# Nanobody replacements against a Streptomyces CAP domain-containing protein

The target is a CAP domain-containing protein from Streptomyces: MQQSSPDEILALINAEREKAGCEPLTVDPRLAAAAQAHADDMAANGLTAHTGSDGSSDLARMEKAGYSPAGPSSENVSGPGHQSSKSHVDGWMASTRGHRAAILNCTYKQTGIGTNGEYAVELFAVQSR

The starting nanobody, numbered sequentially like the target, is: QVQLVESGGGSVQAGGSLRLSCAASGRTVSKYMMAWFRQAPGKERENVAVIAAKGRITYYAESVKGRFTISRDNAKNTVYLQMNSLKPEDTAVYYCAAIVGIFDPDTNYVDYLYWGQGTQVTVSS

Here is the predicted structure of the unmutated complex.
């Protein structure tokens, strides 16, 4: 039984962004594919990191999916200890290590989210070239 | 609460080997990445090695690459550090840690750690 989903995470993220005065993020399918692939990689290896098991960066994974960020981009990841969409988002919002700042950065326009078990990935970007 | 207890430290001549163990109790750590850190006198604590929860992916500080091997036995709730070709520069207190947040191998950044008490390793010329 799935305990978290990209659609639920997006809704929660956009609710936090609305409180902060930001426009809602919209999903880009290339970002979603990159985020899902990394969530799957993290779950398969038990690895909570921005660097993939193959050494790839978040930027490299976006490029591989056909998304070439034309401005700033970032990635939030979470791992064990989170069993719901709300738990992932609450964890990111409580963080002082850049996770909350990424969610509340009003310059981002597009996102992609992936989940696998207790692992979640959200990519943030302005637009693709 | 997790408790991490390191053992296997001691004194050894340069070129020798030691094997450190880190026994976890109070909670199973099989879901978490595990790490070894060390702190030499007057220096900041530095990451030495990280192992992913499933045990197949590892990361090493450049200074120990090829000489140290991190491993884990999740059935025993235990993490190991095999240290070969030891140098006087490896003298430090070695700490086991459970990573409950993020590991970034590009910046050596680690978020939210539980620490062990440490075990002394002394390498003499």
């Amino acid at each position: 039984m799935q305990q978290s989903s990209p659609d639920e995470i997006l809704a929660l993220i956009n609710a936090e962004r609305e409180k902060a005065g930001c426009e809602p993020l919209t999903v880009d399918p290339r970002l979603a594919a990159a985020a899902q692939a990394h969530a799957d990689d993290m779950a398969a290896n038990g690895l909570t990191a921005h660097t993939g098991s193959d050494g790839s960066s978040d930027l490299a994974r976006m490029e591989k999916a056909g998304y070439s960020p034309a401005g700033p981009s970032s990635e939030n990841v979470s791992g064990p200890g989170h069993q719901s969409s709300k738990s992932h988002v609450d964890g990111w919002m409580a963080s002082t290590r850049g996770h909350r700042a990424a969610i509340l950065n009003c310059t981002y326009k597009q996102t992609g989210i992936g989940t696998n078990g207790e692992y979640a990935v959200e990519l943030f970007a302005v637009q693709s070239r | 609460q997790v408790q991490l207890v390191e053992s296997g430290g001691g004194s050894v001549q340069a070129g020798g080997s030691l094997r450190l163990s880190c026994a976890a109790s109070g909670r199973t750590v099989s879901k978490y990445m595990m790490a070894w850190f060390r702190q030499a006198p007057g220096k900041e604590r530095e990451n030495v090695a990280v192992i992913a929860a499933k045990g197949r992916i590892t990361y090493y500080a450049e200074s120990v690459k090829g000489r140290f091997t991190i491993s884990r036995d999740n059935a025993k709730n235990t993490v190991y550090l095999q240290m070969n070709s030891l140098k006087p520069e490896d003298t430090a207190v070695y700490y086991c840690a459970a990573i409950v947040g993020i590991f970034d191998p590009d910046t050596n950044y680690v978020d939210y750690l539980y620490w062990g008490q440490g075990t002394q390793v002394t390498v003499s010329s």

All structures and outcomes here are computed predictions, not measurements.

## p.Arg56Gly, p.Phe103Ser and p.Tyr112Lys

In the starting nanobody, our first reference, Arg56 in CDR2 has no stable partner. In CDR3, Phe103 makes a backbone-to-backbone hydrogen bond with target Thr48, and Tyr112 grazes target Ser95. Together, these replacements are predicted to be a strongly affinity-reducing change. No reliable complex emerges, so we cannot tell which is responsible.

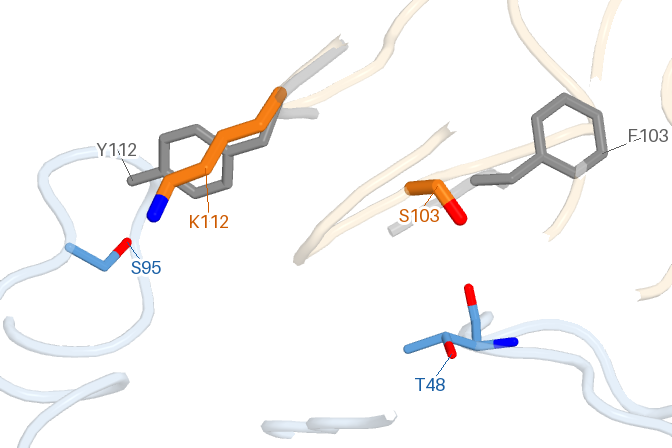
Replacements p.Phe103Ser and p.Tyr112Lys overlaid on the reference pose, with old side chains gray, new ones orange, and target Thr48 and Ser95 blue. Dashes in these pictures mark polar contacts in a single prediction; some don't hold up in repeat predictions, and the text doesn't count them.

## p.Tyr59Arg, p.Gly101Arg and p.Ile102Leu

Tyr59 in CDR2 rests on target Leu47, while in CDR3 Gly101 brushes target Thr48 and Ile102 sits against target Val77. This combination appears to impair predicted binding.

Arg59 hydrogen-bonds to the backbone of target Thr51 and Gly52, Arg101 meets target His82, and Leu102 touches target Val77 and His99. However, the nanobody loses its backbone bond to target Thr48, along with the packing of its own Lys31 and Pro105. The new contacts probably fail to compensate for that disturbance.

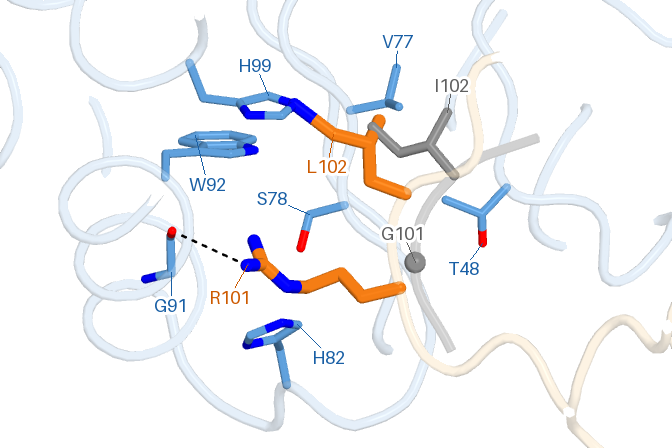
Replacements p.Ile102Leu and p.Gly101Arg, with target residues including Thr48, Val77, His82 and His99.

## p.Tyr32Arg

Tyr32 in CDR1 lies against target Pro80. With p.Tyr32Arg, computed binding comes out about equal to the reference, which stays. The arginine finds no lasting contact, suggesting that the tyrosine's packing contributes little in this background.

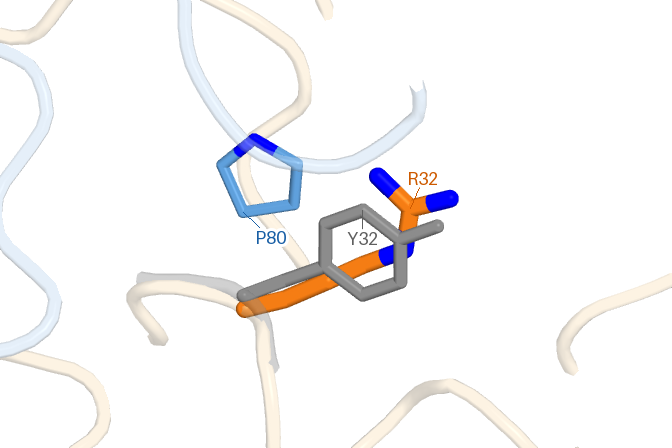
Replacement p.Tyr32Arg beside target Pro80.

## p.Arg56Lys

Nanobody Arg56 makes no persistent contact with the target. In a word, the prediction for p.Arg56Lys is neutral, and the arginine stays. Lysine is equally unengaged and keeps the positive charge, which may be why so little changes.

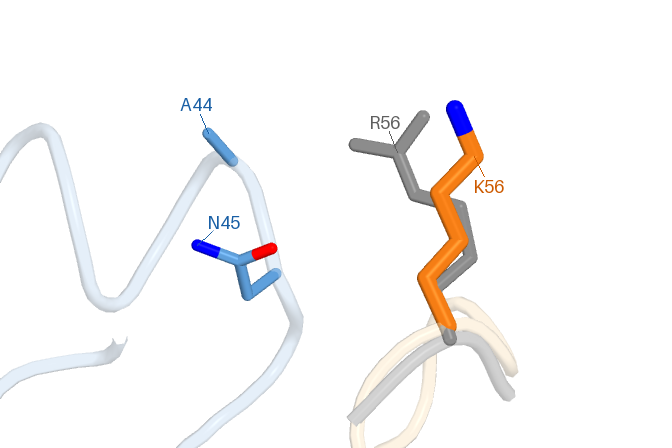
Replacement p.Arg56Lys with target Ala44 and Asn45.

## p.Ala53Pro, p.Gly101Asp and p.Tyr109Leu

Ala53 in CDR2 pairs its backbone with target Gly46. In CDR3, Gly101 skims target Thr48, and Tyr109 both leans on and hydrogen-bonds to target Arg97. These replacements make the nanobody bind far worse in the prediction, leaving no trustworthy pose.

Proline has no amide hydrogen to donate, aspartate adds charge where there was no side chain, and leucine lacks the tyrosine hydroxyl. Any of these could contribute.

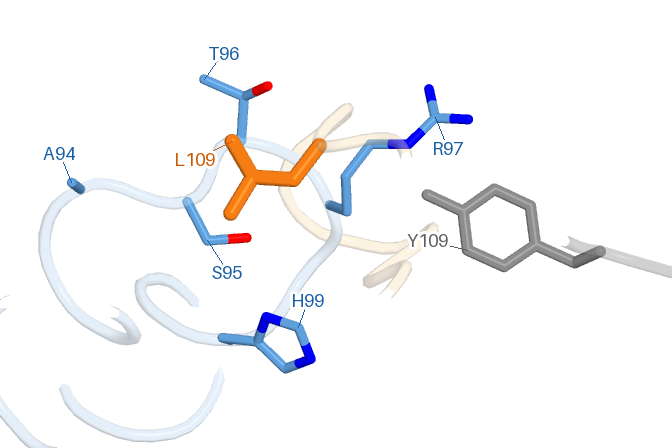
Replacement p.Tyr109Leu overlaid on the reference pose, with target residues including Arg97 and His99.

## p.Phe103Leu and p.Tyr109Ile

Two CDR3 aromatics become aliphatic: Phe103, whose backbone bonds to target Thr48, and Tyr109, the partner of target Arg97. The modelled result is a sharply affinity-reducing change. With no dependable pose to inspect, I can only suggest that one or both rings help hold the loop in place.

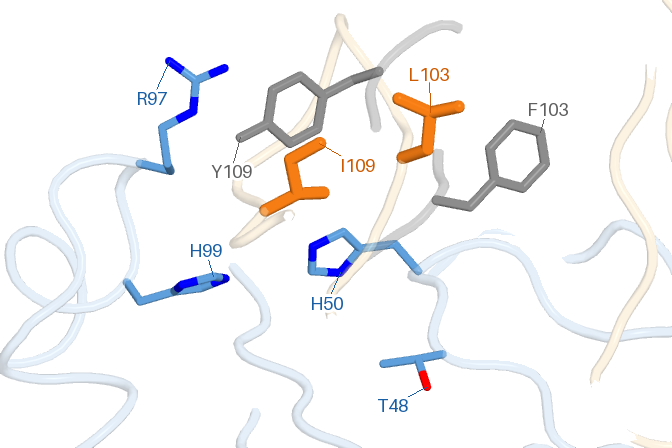
Replacements p.Tyr109Ile and p.Phe103Leu overlaid on the reference pose, with target Thr48, His50, Arg97 and His99.

## p.Lys31Leu and p.Arg56Tyr

Lys31 in CDR1 lies along target Pro80 and forms a salt bridge with target Glu118, whereas nanobody Arg56 is unpartnered. The pair appears to impair modelled binding.

Leu31 keeps the proline contact but cannot form the salt bridge, Tyr56 finds no partner, and nanobody Ala52 loses touch with target Leu47. The missing charge pair is a plausible cause, though neither replacement is tested alone.

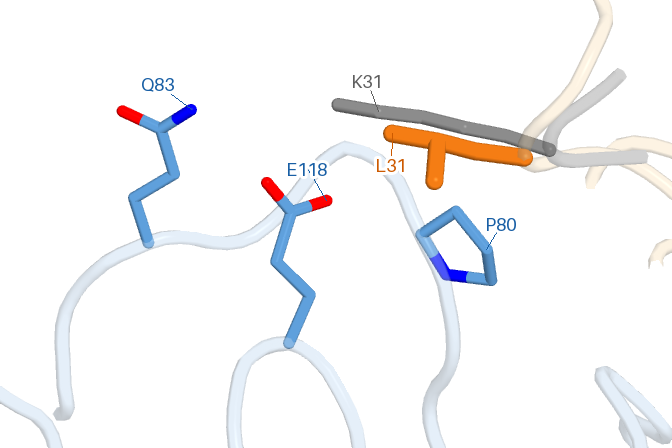
Replacement p.Lys31Leu with target Pro80, Gln83 and Glu118.

## p.Ile102Glu

Ile102 in CDR3 makes a hydrophobic contact with target Val77. With p.Ile102Glu, predicted binding comes out stronger, and this variant becomes the reference.

Glu102 retains that contact, adds packing against target Thr48, and hydrogen-bonds to target His50 and His99. Glutamate seems to suit both parts of this site: its methylenes cover the nonpolar surface, while its carboxylate offers the histidines acceptors that isoleucine lacks.

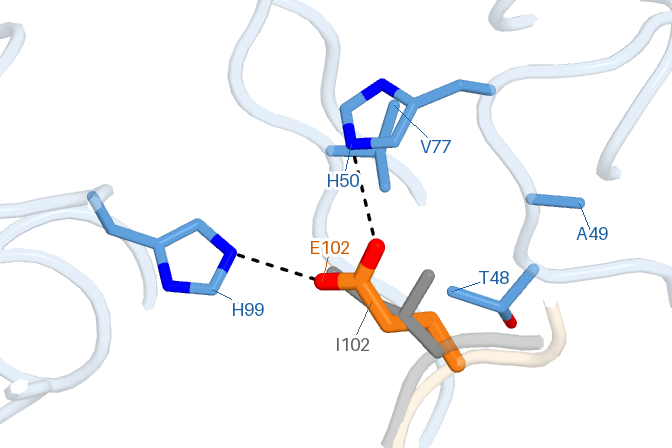
Replacement p.Ile102Glu with target Thr48, Ala49, His50, Val77 and His99.

## p.Lys31Phe, p.Ala53Asn and p.Tyr59Leu

Nanobody Lys31 engages target Pro80 and Glu118, Ala53 bonds to the backbone of target Gly46, and Tyr59 covers target Leu47. Summed up briefly, the prediction is much worse. The variant has no convincing docking arrangement. Losing the salt bridge or crowding the backbone pairing might explain this, but the effects cannot be separated.

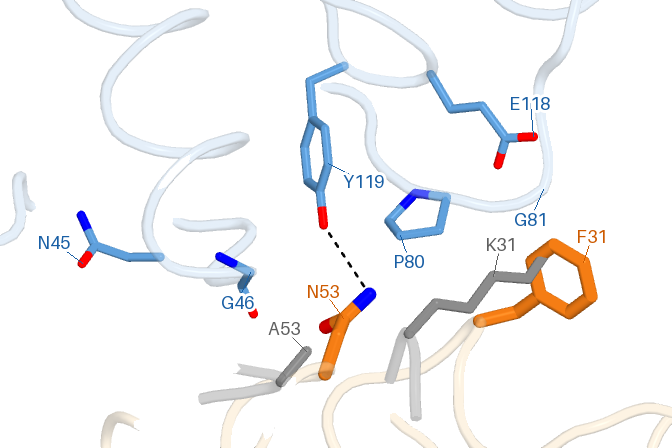
Replacements p.Ala53Asn and p.Lys31Phe, with target residues including Asn45, Gly46, Pro80 and Glu118.

## p.Tyr32Arg, p.Phe103Trp and p.Thr107Ser

Nanobody Tyr32 touches target Pro80, Phe103 holds the backbone bond to target Thr48, and Thr107 in CDR3 has no regular partner. These replacements are predicted to make the nanobody bind better, and all three enter the reference.

Trp103 preserves the backbone bond, while Arg32 and Ser107 make no stable contacts. Elsewhere, nanobody Asp104 gains hydrogen bonds to the backbone and side chain of target Thr51, and Tyr109 loses its hydrogen bond to target Arg97. Since p.Tyr32Arg alone is neutral in the starting background, I suspect the CDR3 replacements reposition the loop, but neither can be credited individually.

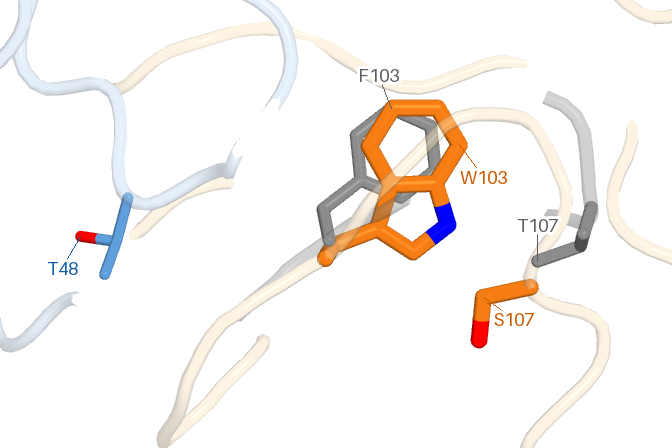
Replacements p.Phe103Trp and p.Thr107Ser with target Thr48.

## p.Tyr59Phe and p.Val100Met

In the current reference, Tyr59 no longer contacts the target consistently, and Val100 in CDR3 is also unengaged. This variant is computed to be an affinity-enhancing change and becomes the reference.

Phe59 settles against target Leu47, while Met100 has no stable target contact. Nanobody Arg32 now lies against target Pro80 and hydrogen-bonds to its backbone, and Arg56 bonds to the backbone of target Ala44. A ring without a hydroxyl may fit the leucine better, although methionine could be helping indirectly.

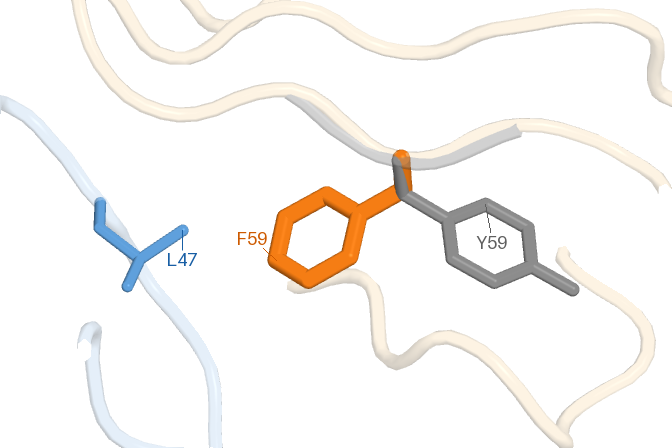
Replacement p.Tyr59Phe beside target Leu47.

## p.Glu102Ile

Nanobody Glu102 touches target Thr48 and Val77 and hydrogen-bonds to target His50 and His99. Restoring isoleucine appears to impair predicted binding severely. Ile102 keeps both packing contacts but neither hydrogen bond, supporting the inference that the histidine bonds are what make glutamate valuable here.

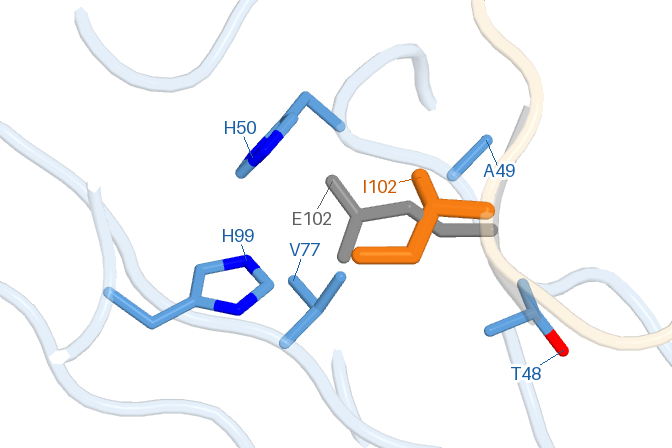
Replacement p.Glu102Ile with target Thr48, Ala49, His50, Val77 and His99.

## p.Met33Thr and p.Phe59Leu

Met33 in CDR1 spans target Leu47 and Thr48, and nanobody Phe59 meets the same leucine. With these replacements, computed binding comes out far weaker than for the reference. No credible pose remains, perhaps because the two smaller side chains cover that leucine poorly.

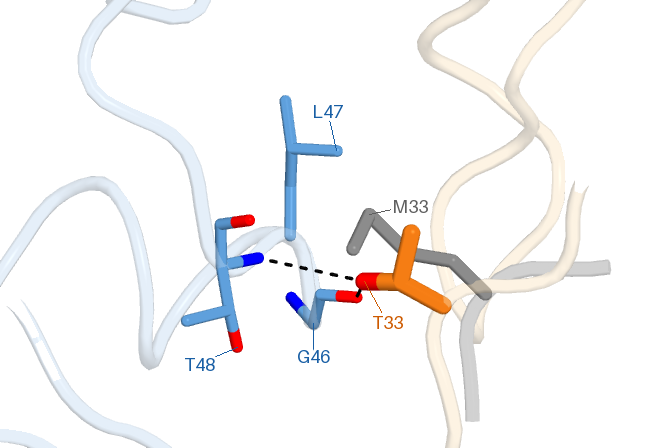
Replacement p.Met33Thr with target Gly46, Leu47 and Thr48.

## p.Arg32Tyr and p.Met33Ile

In CDR1, Arg32 holds target Pro80, and Met33 covers target Leu47 and Thr48. My short verdict on the prediction is far worse. The nanobody cannot be placed reliably. Because earlier references tolerate Tyr32, I suspect that branched isoleucine substitutes poorly for flexible methionine, but losing the arginine's hydrogen bond may matter too.

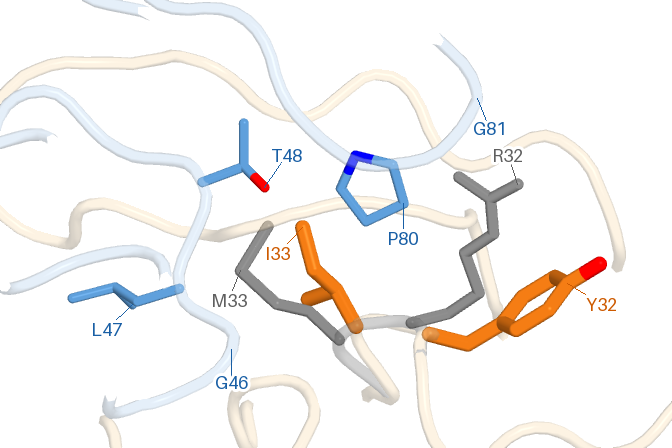
Replacements p.Met33Ile and p.Arg32Tyr overlaid on the reference pose, with target residues including Leu47, Thr48 and Pro80.

## p.Arg32Pro, p.Gly101Ala and p.Val110Pro

Nanobody Arg32 bonds to the backbone of target Pro80, Gly101 lightly contacts target Thr48, and Val110 in CDR3 has no steady partner. These replacements are expected to make the nanobody bind much worse, so the reference stands. There is no well-defined complex to explain why, though the prolines might distort their loops and alanine might crowd the glycine's position.

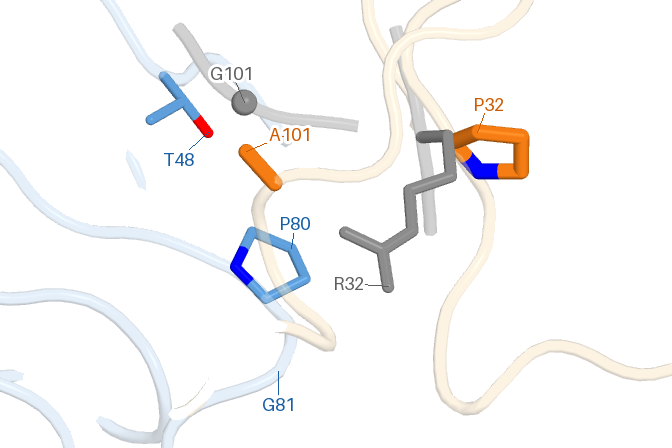
Replacements p.Arg32Pro and p.Gly101Ala overlaid on the reference pose, with target Thr48, Pro80 and Gly81.

## The final design and what the target favors

The best design carries p.Tyr32Arg, p.Tyr59Phe, p.Val100Met, p.Ile102Glu, p.Phe103Trp and p.Thr107Ser. It has a confidently modelled interface and is predicted to bind far better than the starting nanobody.

Its sequence is: QVQLVESGGGSVQAGGSLRLSCAASGRTVSKRMMAWFRQAPGKERENVAVIAAKGRITFYAESVKGRFTISRDNAKNTVYLQMNSLKPEDTAVYYCAAIMGEWDPDSNYVDYLYWGQGTQVTVSS

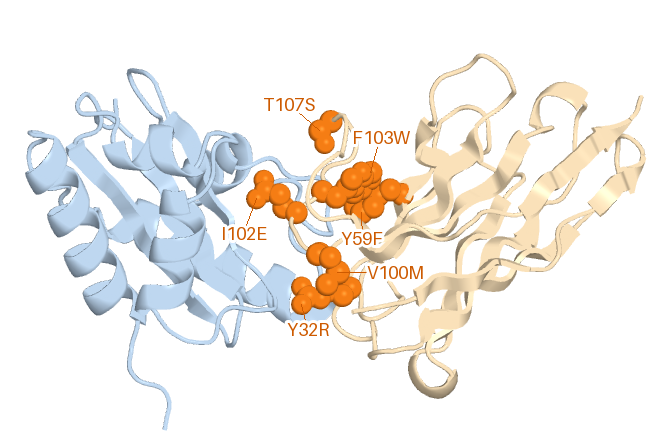
The whole final complex, with the target pale blue, the nanobody pale orange, and side chains that differ from the start as orange spheres.

The predictions most clearly favor glutamate at nanobody position 102, bonded to target His50 and His99. On evidence from combined replacements, they also favor hydrophobic cover for target Leu47 from Met33 and Phe59, a positive Lys31 facing target Glu118, and a large aromatic residue at nanobody position 103.

Backbone pairing runs through the modelled interface, joining nanobody Ala53, Lys54 and Trp103 to target Gly46, Asn45 and Thr48, respectively. Around it, nanobody Arg32 and Arg56 bond to the target backbone, Asp104 bonds to target His50 and Thr51, and Asp111 forms a salt bridge with target Arg97, although neither aspartate is tested by replacement.

Above all, the predictions argue against returning nanobody position 102 to isoleucine. More tentatively, they favor keeping the nanobody's small Ala53 and Gly101 and its aromatic Tyr109, and avoiding new loop prolines, a hydrophobic residue at its position 31, or shorter side chains against target Leu47.